Mutating a minibinder against an ArnR1-like winged helix-turn-helix protein

The target is the ArnR1-like winged helix-turn-helix domain-containing protein from Candidatus Methanomassiliicoccus intestinalis.

Target sequence: MSESIELCIARYLLSAQQNGQTVLSVSLITHIRHELYSMDELLTALYSLEKQNYIRSTRDRWSITQKGIDHFFRIGDE

Starting binder: MSDEEIEEALRESREELLEKYAKEGEKELAEIAVSILRGSDYERFRRVVEDDPEKKRRIYELAEEILEEYERIEREYSQ

A model of the two together, with the target as the first chain:
Amino acid sequence: MSESIELCIARYLLSAQQNGQTVLSVSLITHIRHELYSMDELLTALYSLEKQNYIRSTRDRWSITQKGIDHFFRIGDE
Amino acid sequence: MSDEEIEEALRESREELLEKYAKEGEKELAEIAVSILRGSDYERFRRVVEDDPEKKRRIYELAEEILEEYERIEREYSQ
Repeated sequence: MSESIELCIARYLLSAQQNGQTVLSVSLITHIRHELYSMDELLTALYSLEKQNYIRSTRDRWSITQKGIDHFFRIGDE
Repeated sequence: MSDEEIEEALRESREELLEKYAKEGEKELAEIAVSILRGSDYERFRRVVEDDPEKKRRIYELAEEILEEYERIEREYSQ
């Protein structure tokens, strides 16, 4: 099962949130771009995820929303 | 703490890069490149490149140059 760019972004932001952190936009971009995605693919995915309220940008930083966590990582209610 | 130092260094580097591109006559495109890298002004980007694939390509080229500087700064602060 191949991993989508949206899932890569969401996974990275979730990992940061578990450490109480948001992610600088440029840091996210450099990290994901290293994973073999073009600039166009990455920026398109970021725009799409934000428009759907799966991620949120504040002060040049990204974080994942609860809606995003539920969408990408929902295993079931605890 | 370290995030604030990184943000300040990135801001200073951004200002230097934008001044460089202003001297080269590409300030507007570079400002758009910085903004999309910061996760903002995507609607302005879409409007500017709507019928201009050359501008879109140039904005992405500038974004790559800007990212290379940001990667250098991050490596320095990771040491």

All structures here are computer models, and the effects on binding are predicted from them, not measured.

The first design changes glutamate 7 to leucine in the binder's helix 1, where the glutamate lies against target Leu24 and forms a salt bridge with target Arg61. Predicted binding is about the same. Leucine keeps the nonpolar contact but gives up the bridge, which therefore seems dispensable. The starting binder remains the incumbent.

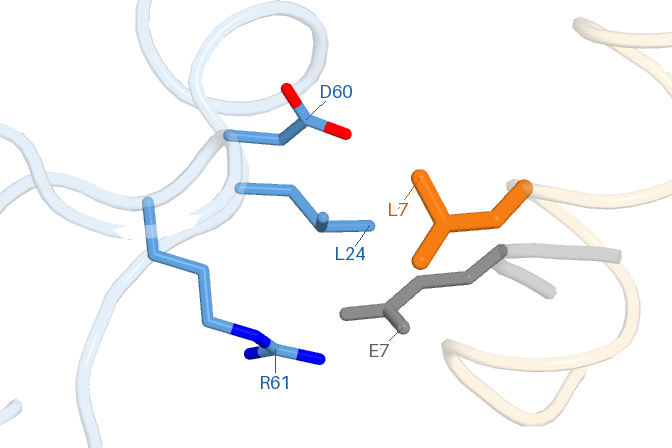
Glutamate 7 to leucine near target Leu24, Asp60 and Arg61, with the old side chain gray, the new one orange and target residues blue. Dashes in these pictures mark polar contacts in a single prediction; the text goes by what most predictions agree on, which may be fewer bonds.

Next door, isoleucine 6 to leucine alters a residue with no consistent target contact. The mutation is computed to be neutral and is not kept. Leucine does not engage the target either, so moving the branch point probably matters little.

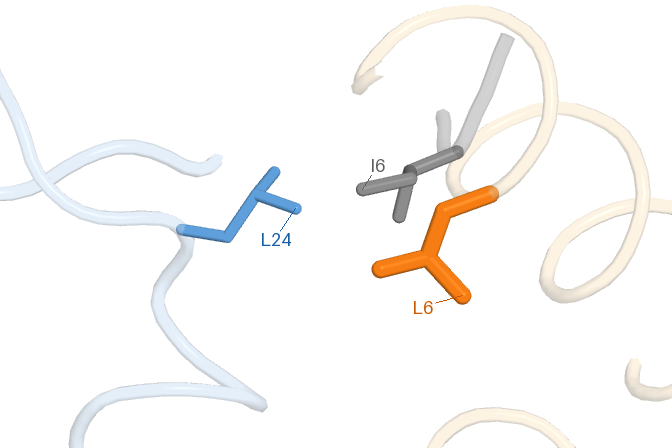
Isoleucine 6 to leucine, with target Leu24.

In helix 4, alanine 63 to glutamate comes with glutamate 64 to phenylalanine. The alanine only grazes target Met39, while the glutamate rests on that methionine and pairs with target Arg33. This design is predicted to bind far worse. It yields no reliable bound arrangement, so there are no new contacts to interpret. Removing a salt bridge and placing a charge beside methionine are both plausible costs.

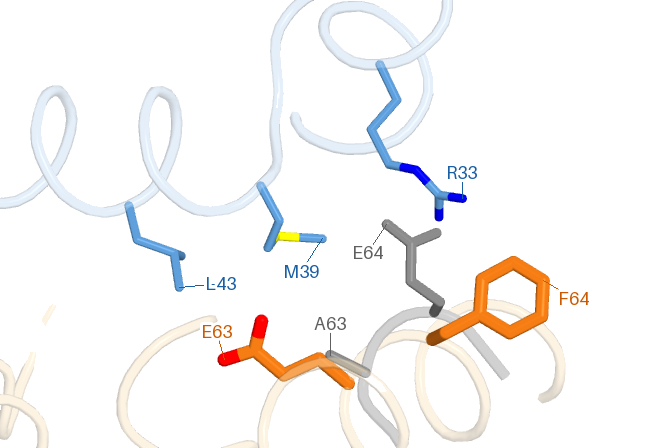
Glutamate 64 to phenylalanine and alanine 63 to glutamate, with target Arg33, Met39 and Leu43.

The next design combines arginine 46 to leucine in helix 3 with tyrosine 70 to glutamate in helix 4. The arginine hydrogen-bonds to target Tyr47, and the tyrosine covers target Val26. The pair is computed to be favorable, and both mutations enter the incumbent. Leucine makes no persistent contact, while glutamate still meets the valine. Elsewhere, binder Ile6 reaches target Leu24, binder Arg14 pairs with target Asp60, and binder Arg38 gains a backbone hydrogen bond with target Ser57. Other contacts lapse, including the backbone bond from binder Gly39 to target Ser25. The binder may have settled differently, but neither mutation can be credited alone.

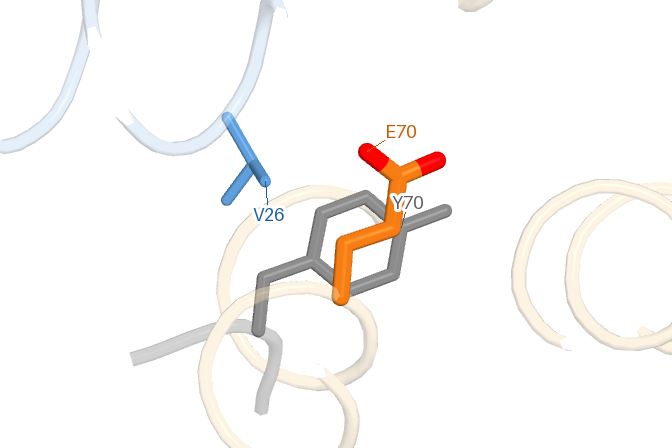
Tyrosine 70 to glutamate, with target Val26.

Tyrosine 42 to lysine in helix 3 is tried with glutamate 74 to serine in helix 4. The tyrosine lies across target Leu43 and Tyr47 and hydrogen-bonds to target Thr44; the glutamate contacts target Val26 and Ser27, hydrogen-bonding to the latter. The design is predicted to bind worse. Lysine retains only target Tyr47 and serine hardly reaches its neighbors, suggesting that lost coverage at either site is responsible.

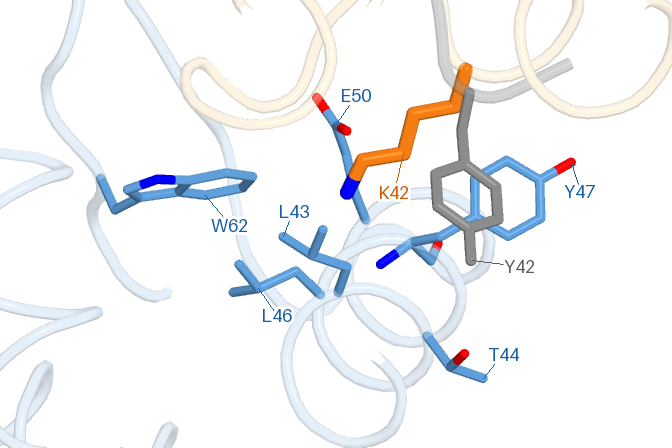
Tyrosine 42 to lysine, with target Leu43, Thr44, Leu46, Tyr47, Glu50 and Trp62.

Leucine 67 to phenylalanine enlarges a helix 4 residue that touches target Val26 and Ile29. Computed binding hardly changes, and the leucine stays. The ring adds contact with target Thr30, but binder Glu71 loses its hydrogen bond to that threonine and binder Leu37 leaves target Ile29. The gain and losses may cancel.

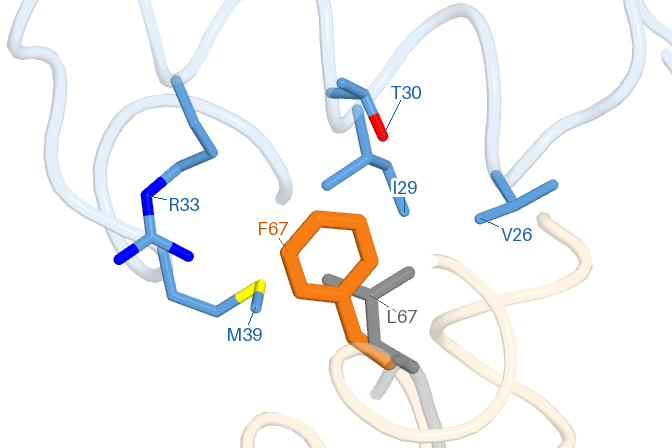
Leucine 67 to phenylalanine, with target Val26, Ile29, Thr30, Arg33 and Met39.

Glutamate 7 to proline and tyrosine 42 to phenylalanine alter, respectively, the partner of target Arg61 and the ring that hydrogen-bonds to target Thr44. Together they are computed to be neutral, leaving the incumbent in place. Proline only brushes the target, whereas phenylalanine sits against target Leu43, Thr44 and Tyr47. At binder position 42, the ring seems more important than the hydroxyl.

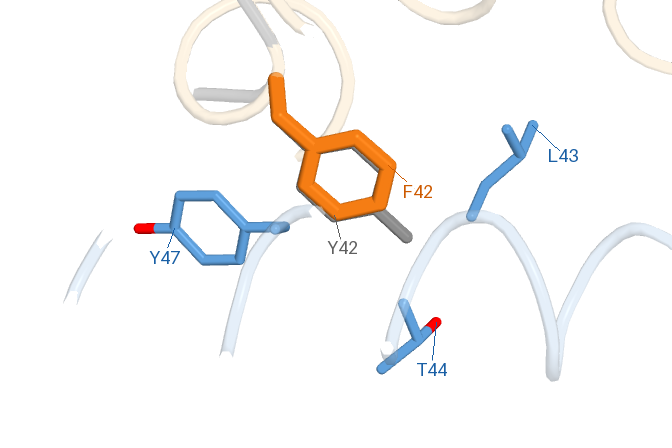
Tyrosine 42 to phenylalanine, with target Leu43, Thr44 and Tyr47.

Glutamate 7 to arginine and glutamate 64 to methionine replace the acids paired with target Arg61 and Arg33, respectively. The combination is computed to be unfavorable. Both bridges disappear: the new arginine just skims target Leu24, and the methionine lies along target Arg33 and Met39. Nonpolar contact may be a poor substitute for charge pairing, though a positive charge near target Arg61 could also hurt.

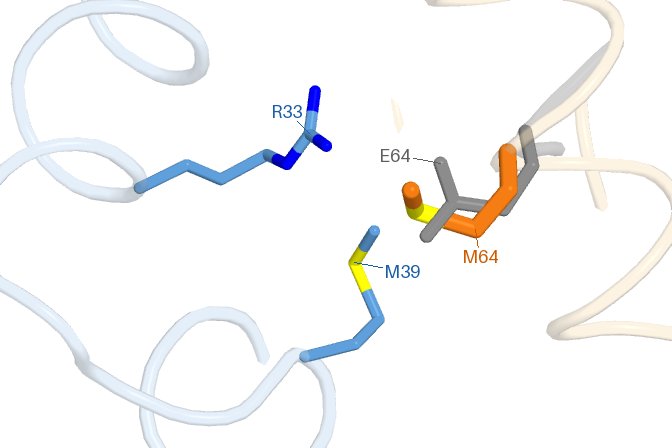
Glutamate 64 to methionine, with target Arg33 and Met39.

Helix 4 next receives tyrosine 60 to leucine and glutamate 74 to tyrosine. Binder Tyr60 touches target Met39, Asp40 and Leu43, hydrogen-bonding to the aspartate, and binder Glu74 meets target Val26 and Ser27. This design is predicted to bind better and becomes the incumbent. The leucine touches only target Asp40, while the new tyrosine spans target Leu24, Val26 and Ser27. A broad ring over that largely nonpolar patch could explain the gain, although the mutations are not tested separately.

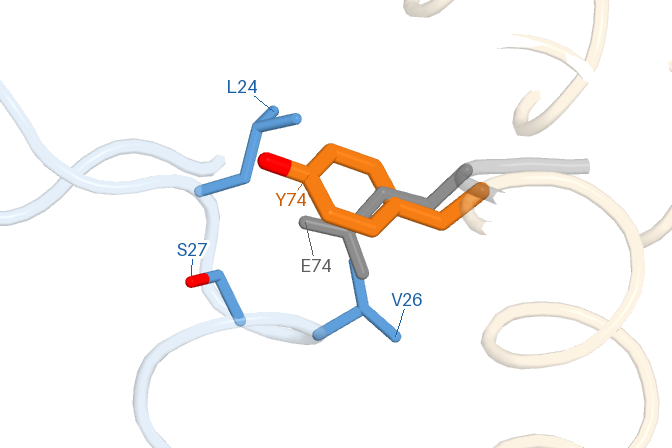
Glutamate 74 to tyrosine, with target Leu24, Val26 and Ser27.

Leucine 46 to isoleucine reshapes a helix 3 side chain that by now rests on target Tyr47. The result is predicted to bind worse. Isoleucine touches the same residue, so the contacts offer no explanation; its lower preference for helices is one possibility.

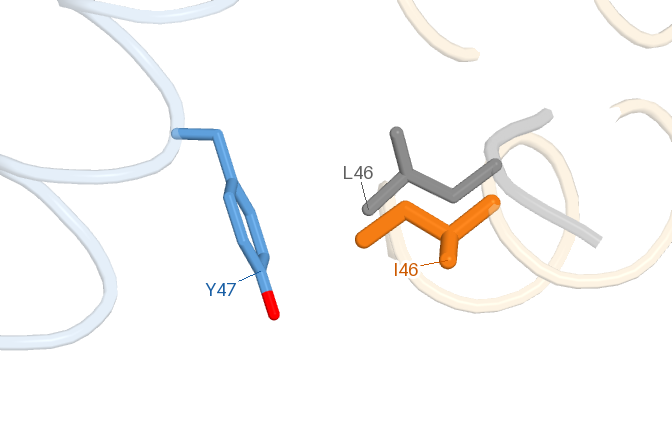
Leucine 46 to isoleucine, with target Tyr47.

Leucine 37 to serine in helix 2 accompanies glutamate 64 to threonine. Both original residues touch target Met39; the leucine also makes a backbone hydrogen bond with target Ser25, and the glutamate bridges to target Arg33. The pair is computed to be strongly unfavorable. Both shorter replacements scarcely reach the target, and the contacts of binder Arg38 with target Ser57 and binder Leu60 with target Asp40 also go. The middle of the interface appears to loosen.

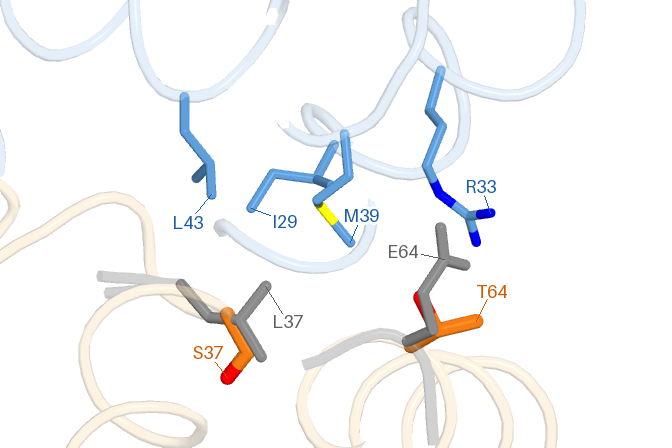
Leucine 37 to serine and glutamate 64 to threonine, with target Ile29, Arg33, Met39 and Leu43.

In helix 1, arginine 14 to tryptophan replaces the salt-bridge partner of target Asp60. The mutant is predicted to bind worse. Tryptophan finds no lasting contact. Binder Arg38 takes over the pairing with the aspartate, but apparently does not make up for the loss.

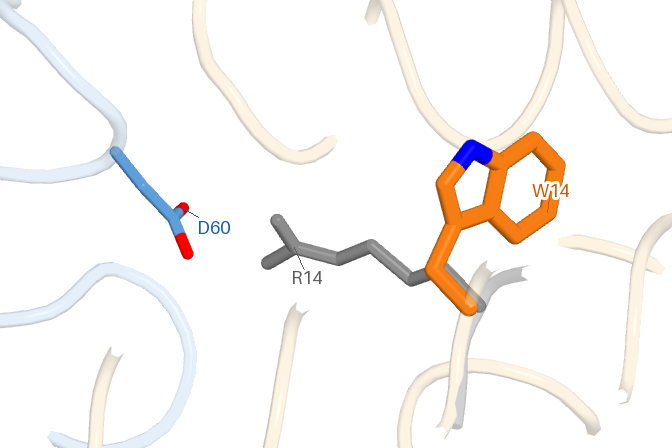
Arginine 14 to tryptophan, with target Asp60.

Leucine 67 to phenylalanine returns in a binder now carrying Leu60 and Tyr74, where Leu67 touches target Val26, Ile29 and Met39. The mutation is computed to be favorable and joins the incumbent. The ring keeps those neighbors and adds target Thr30, this time without losses elsewhere. That may be why a previously neutral substitution helps: its value seems to depend on the surrounding side chains.

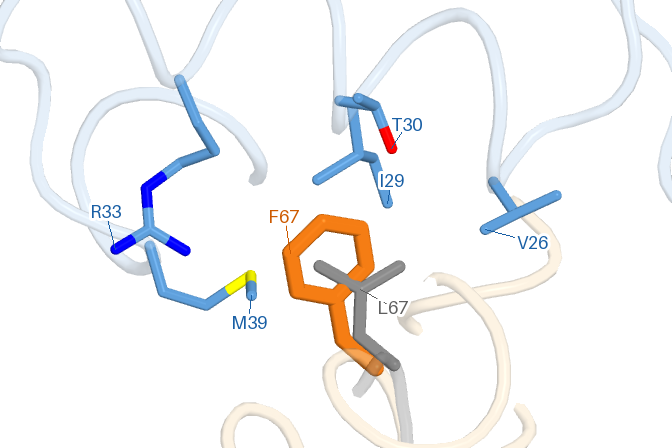
Leucine 67 to phenylalanine among target Val26, Ile29, Thr30, Arg33 and Met39.

Isoleucine 36 to leucine in helix 2 is paired with valine 49 to alanine in helix 3. The isoleucine leans on target Leu43, and the valine has no regular target partner. This design is predicted to bind worse. The contacts are unchanged and do not account for it; a subtler fit or poorer packing within the binder might.

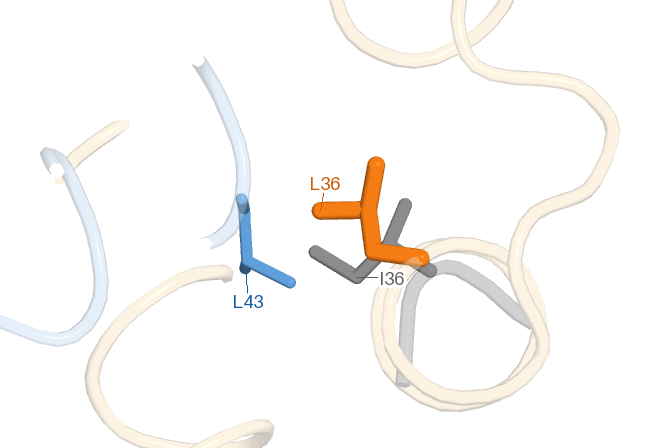
Isoleucine 36 to leucine, with target Leu43.

Tyrosine 42 to valine comes with glutamate 71 to isoleucine in helix 4. The tyrosine engages target Leu43, Thr44 and Tyr47, and the glutamate lies against target Thr30. The computed effect is strongly unfavorable. Isoleucine preserves the threonine contact, but valine reaches only target Tyr47, which also loses its hydrogen bond with binder Glu43. As with lysine at position 42, the missing ring is the likely cause, though it is not isolated.

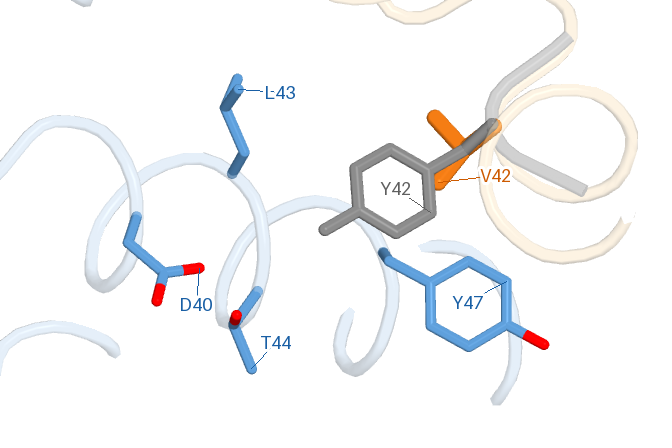
Tyrosine 42 to valine, with target Asp40, Leu43, Thr44 and Tyr47.

Leucine 10 to isoleucine in helix 1 and isoleucine 36 to leucine swap isomers against target Leu24 and Leu43, respectively. The swaps are computed to be unfavorable. Binder position 36 keeps its partner, but Ile10 shifts to target Val26, and binder Ile6 also leaves target Leu24. Uncovering that leucine may be costly, although both designs with leucine at position 36 fare worse, so it too is suspect.

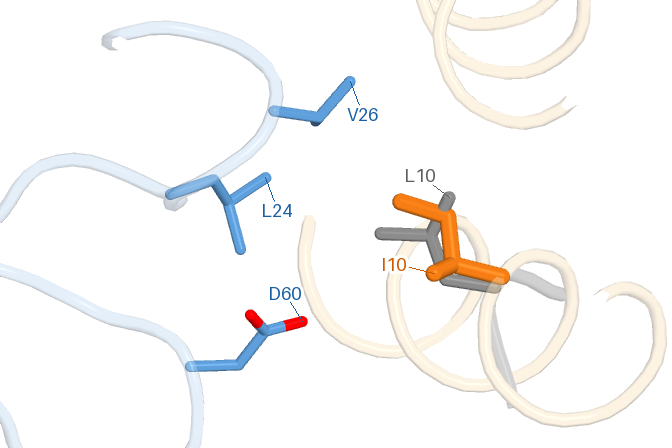
Leucine 10 to isoleucine, with target Leu24, Val26 and Asp60.

Glutamate 7 to phenylalanine is combined with arginine 75 to tryptophan near the end of helix 4. The glutamate pairs with target Arg61, and the arginine has only glancing contact with target Thr30. The design is predicted to bind worse. Phenylalanine lies against target Arg59, while tryptophan has no stable partner. Since leucine and proline at position 7 give up the same bridge without clear cost, accommodating either bulky ring is a likelier problem.

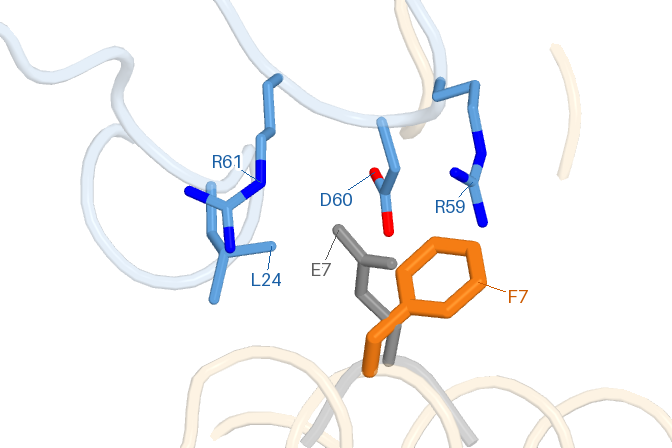
Glutamate 7 to phenylalanine, with target Leu24, Arg59, Asp60 and Arg61.

Isoleucine 36 to valine shortens the residue on target Leu43, while phenylalanine 67 to tryptophan enlarges the ring on target Val26, Ile29, Thr30 and Met39. This design is predicted to bind about as well as the incumbent, which stays. The binder's valine keeps its contact. Tryptophan trades target Val26 for Arg33 and hydrogen-bonds to target Thr30, perhaps an even exchange.

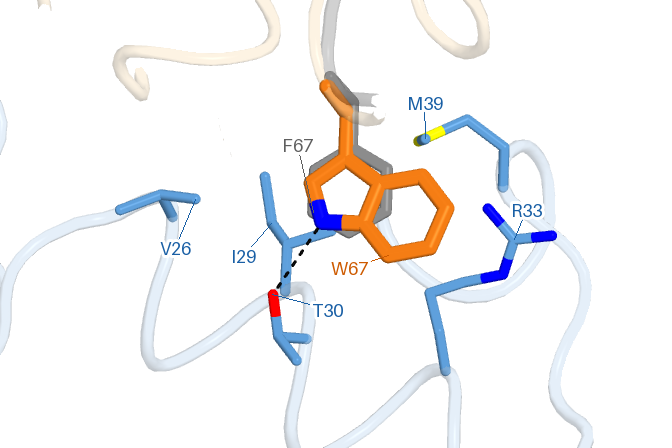
Phenylalanine 67 to tryptophan, with target Val26, Ile29, Thr30, Arg33 and Met39.

The best design overall carries arginine 46 to leucine, tyrosine 60 to leucine, leucine 67 to phenylalanine, tyrosine 70 to glutamate and glutamate 74 to tyrosine. It is predicted to bind far better than the start, with moderate confidence in the modelled interface.

Final binder: MSDEEIEEALRESREELLEKYAKEGEKELAEIAVSILRGSDYERFLRVVEDDPEKKRRILELAEEIFEEEERIYREYSQ

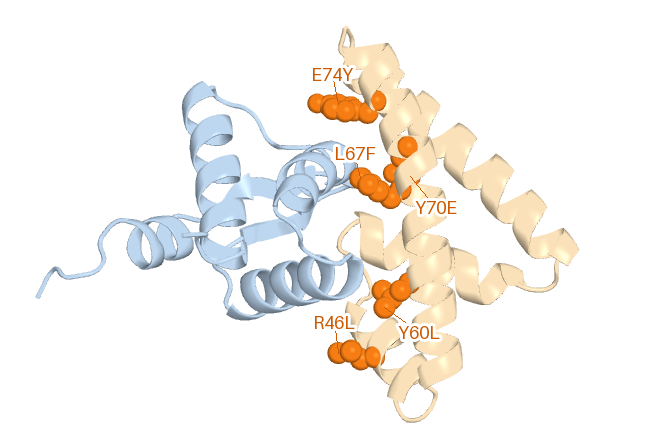
The final complex, with the target pale blue, the binder pale orange and side chains that differ from the start as orange spheres.

The predictions favor a binder that covers the target's nonpolar patches with well-placed aromatic rings. Phenylalanine suits binder position 67, over target Val26, Ile29, Thr30 and Met39, and tryptophan appears tolerable there. Tyrosine at 74, introduced with leucine at 60, covers target Leu24, Val26 and Ser27. Position 42 seems to need tyrosine or phenylalanine against target Leu43 and Tyr47. Binder Leu10, Ile36, Leu37 and Leu46 supply aliphatic packing, where even exchanges between isomers are computed to be unfavorable.

Around these patches, the predictions favor complementary charges, notably binder Arg14 against target Asp60 and probably binder Glu64 against target Arg33. Every design replacing that glutamate is predicted to bind worse, though each carries another mutation. The bridge from binder Lys56 to target Asp40 persists but is untested, and the one from binder Glu7 looks optional. The models argue against small polar residues at positions 37 and 64 together, against removing the ring at 42, and against adding tryptophan where it finds nothing on the target to cover.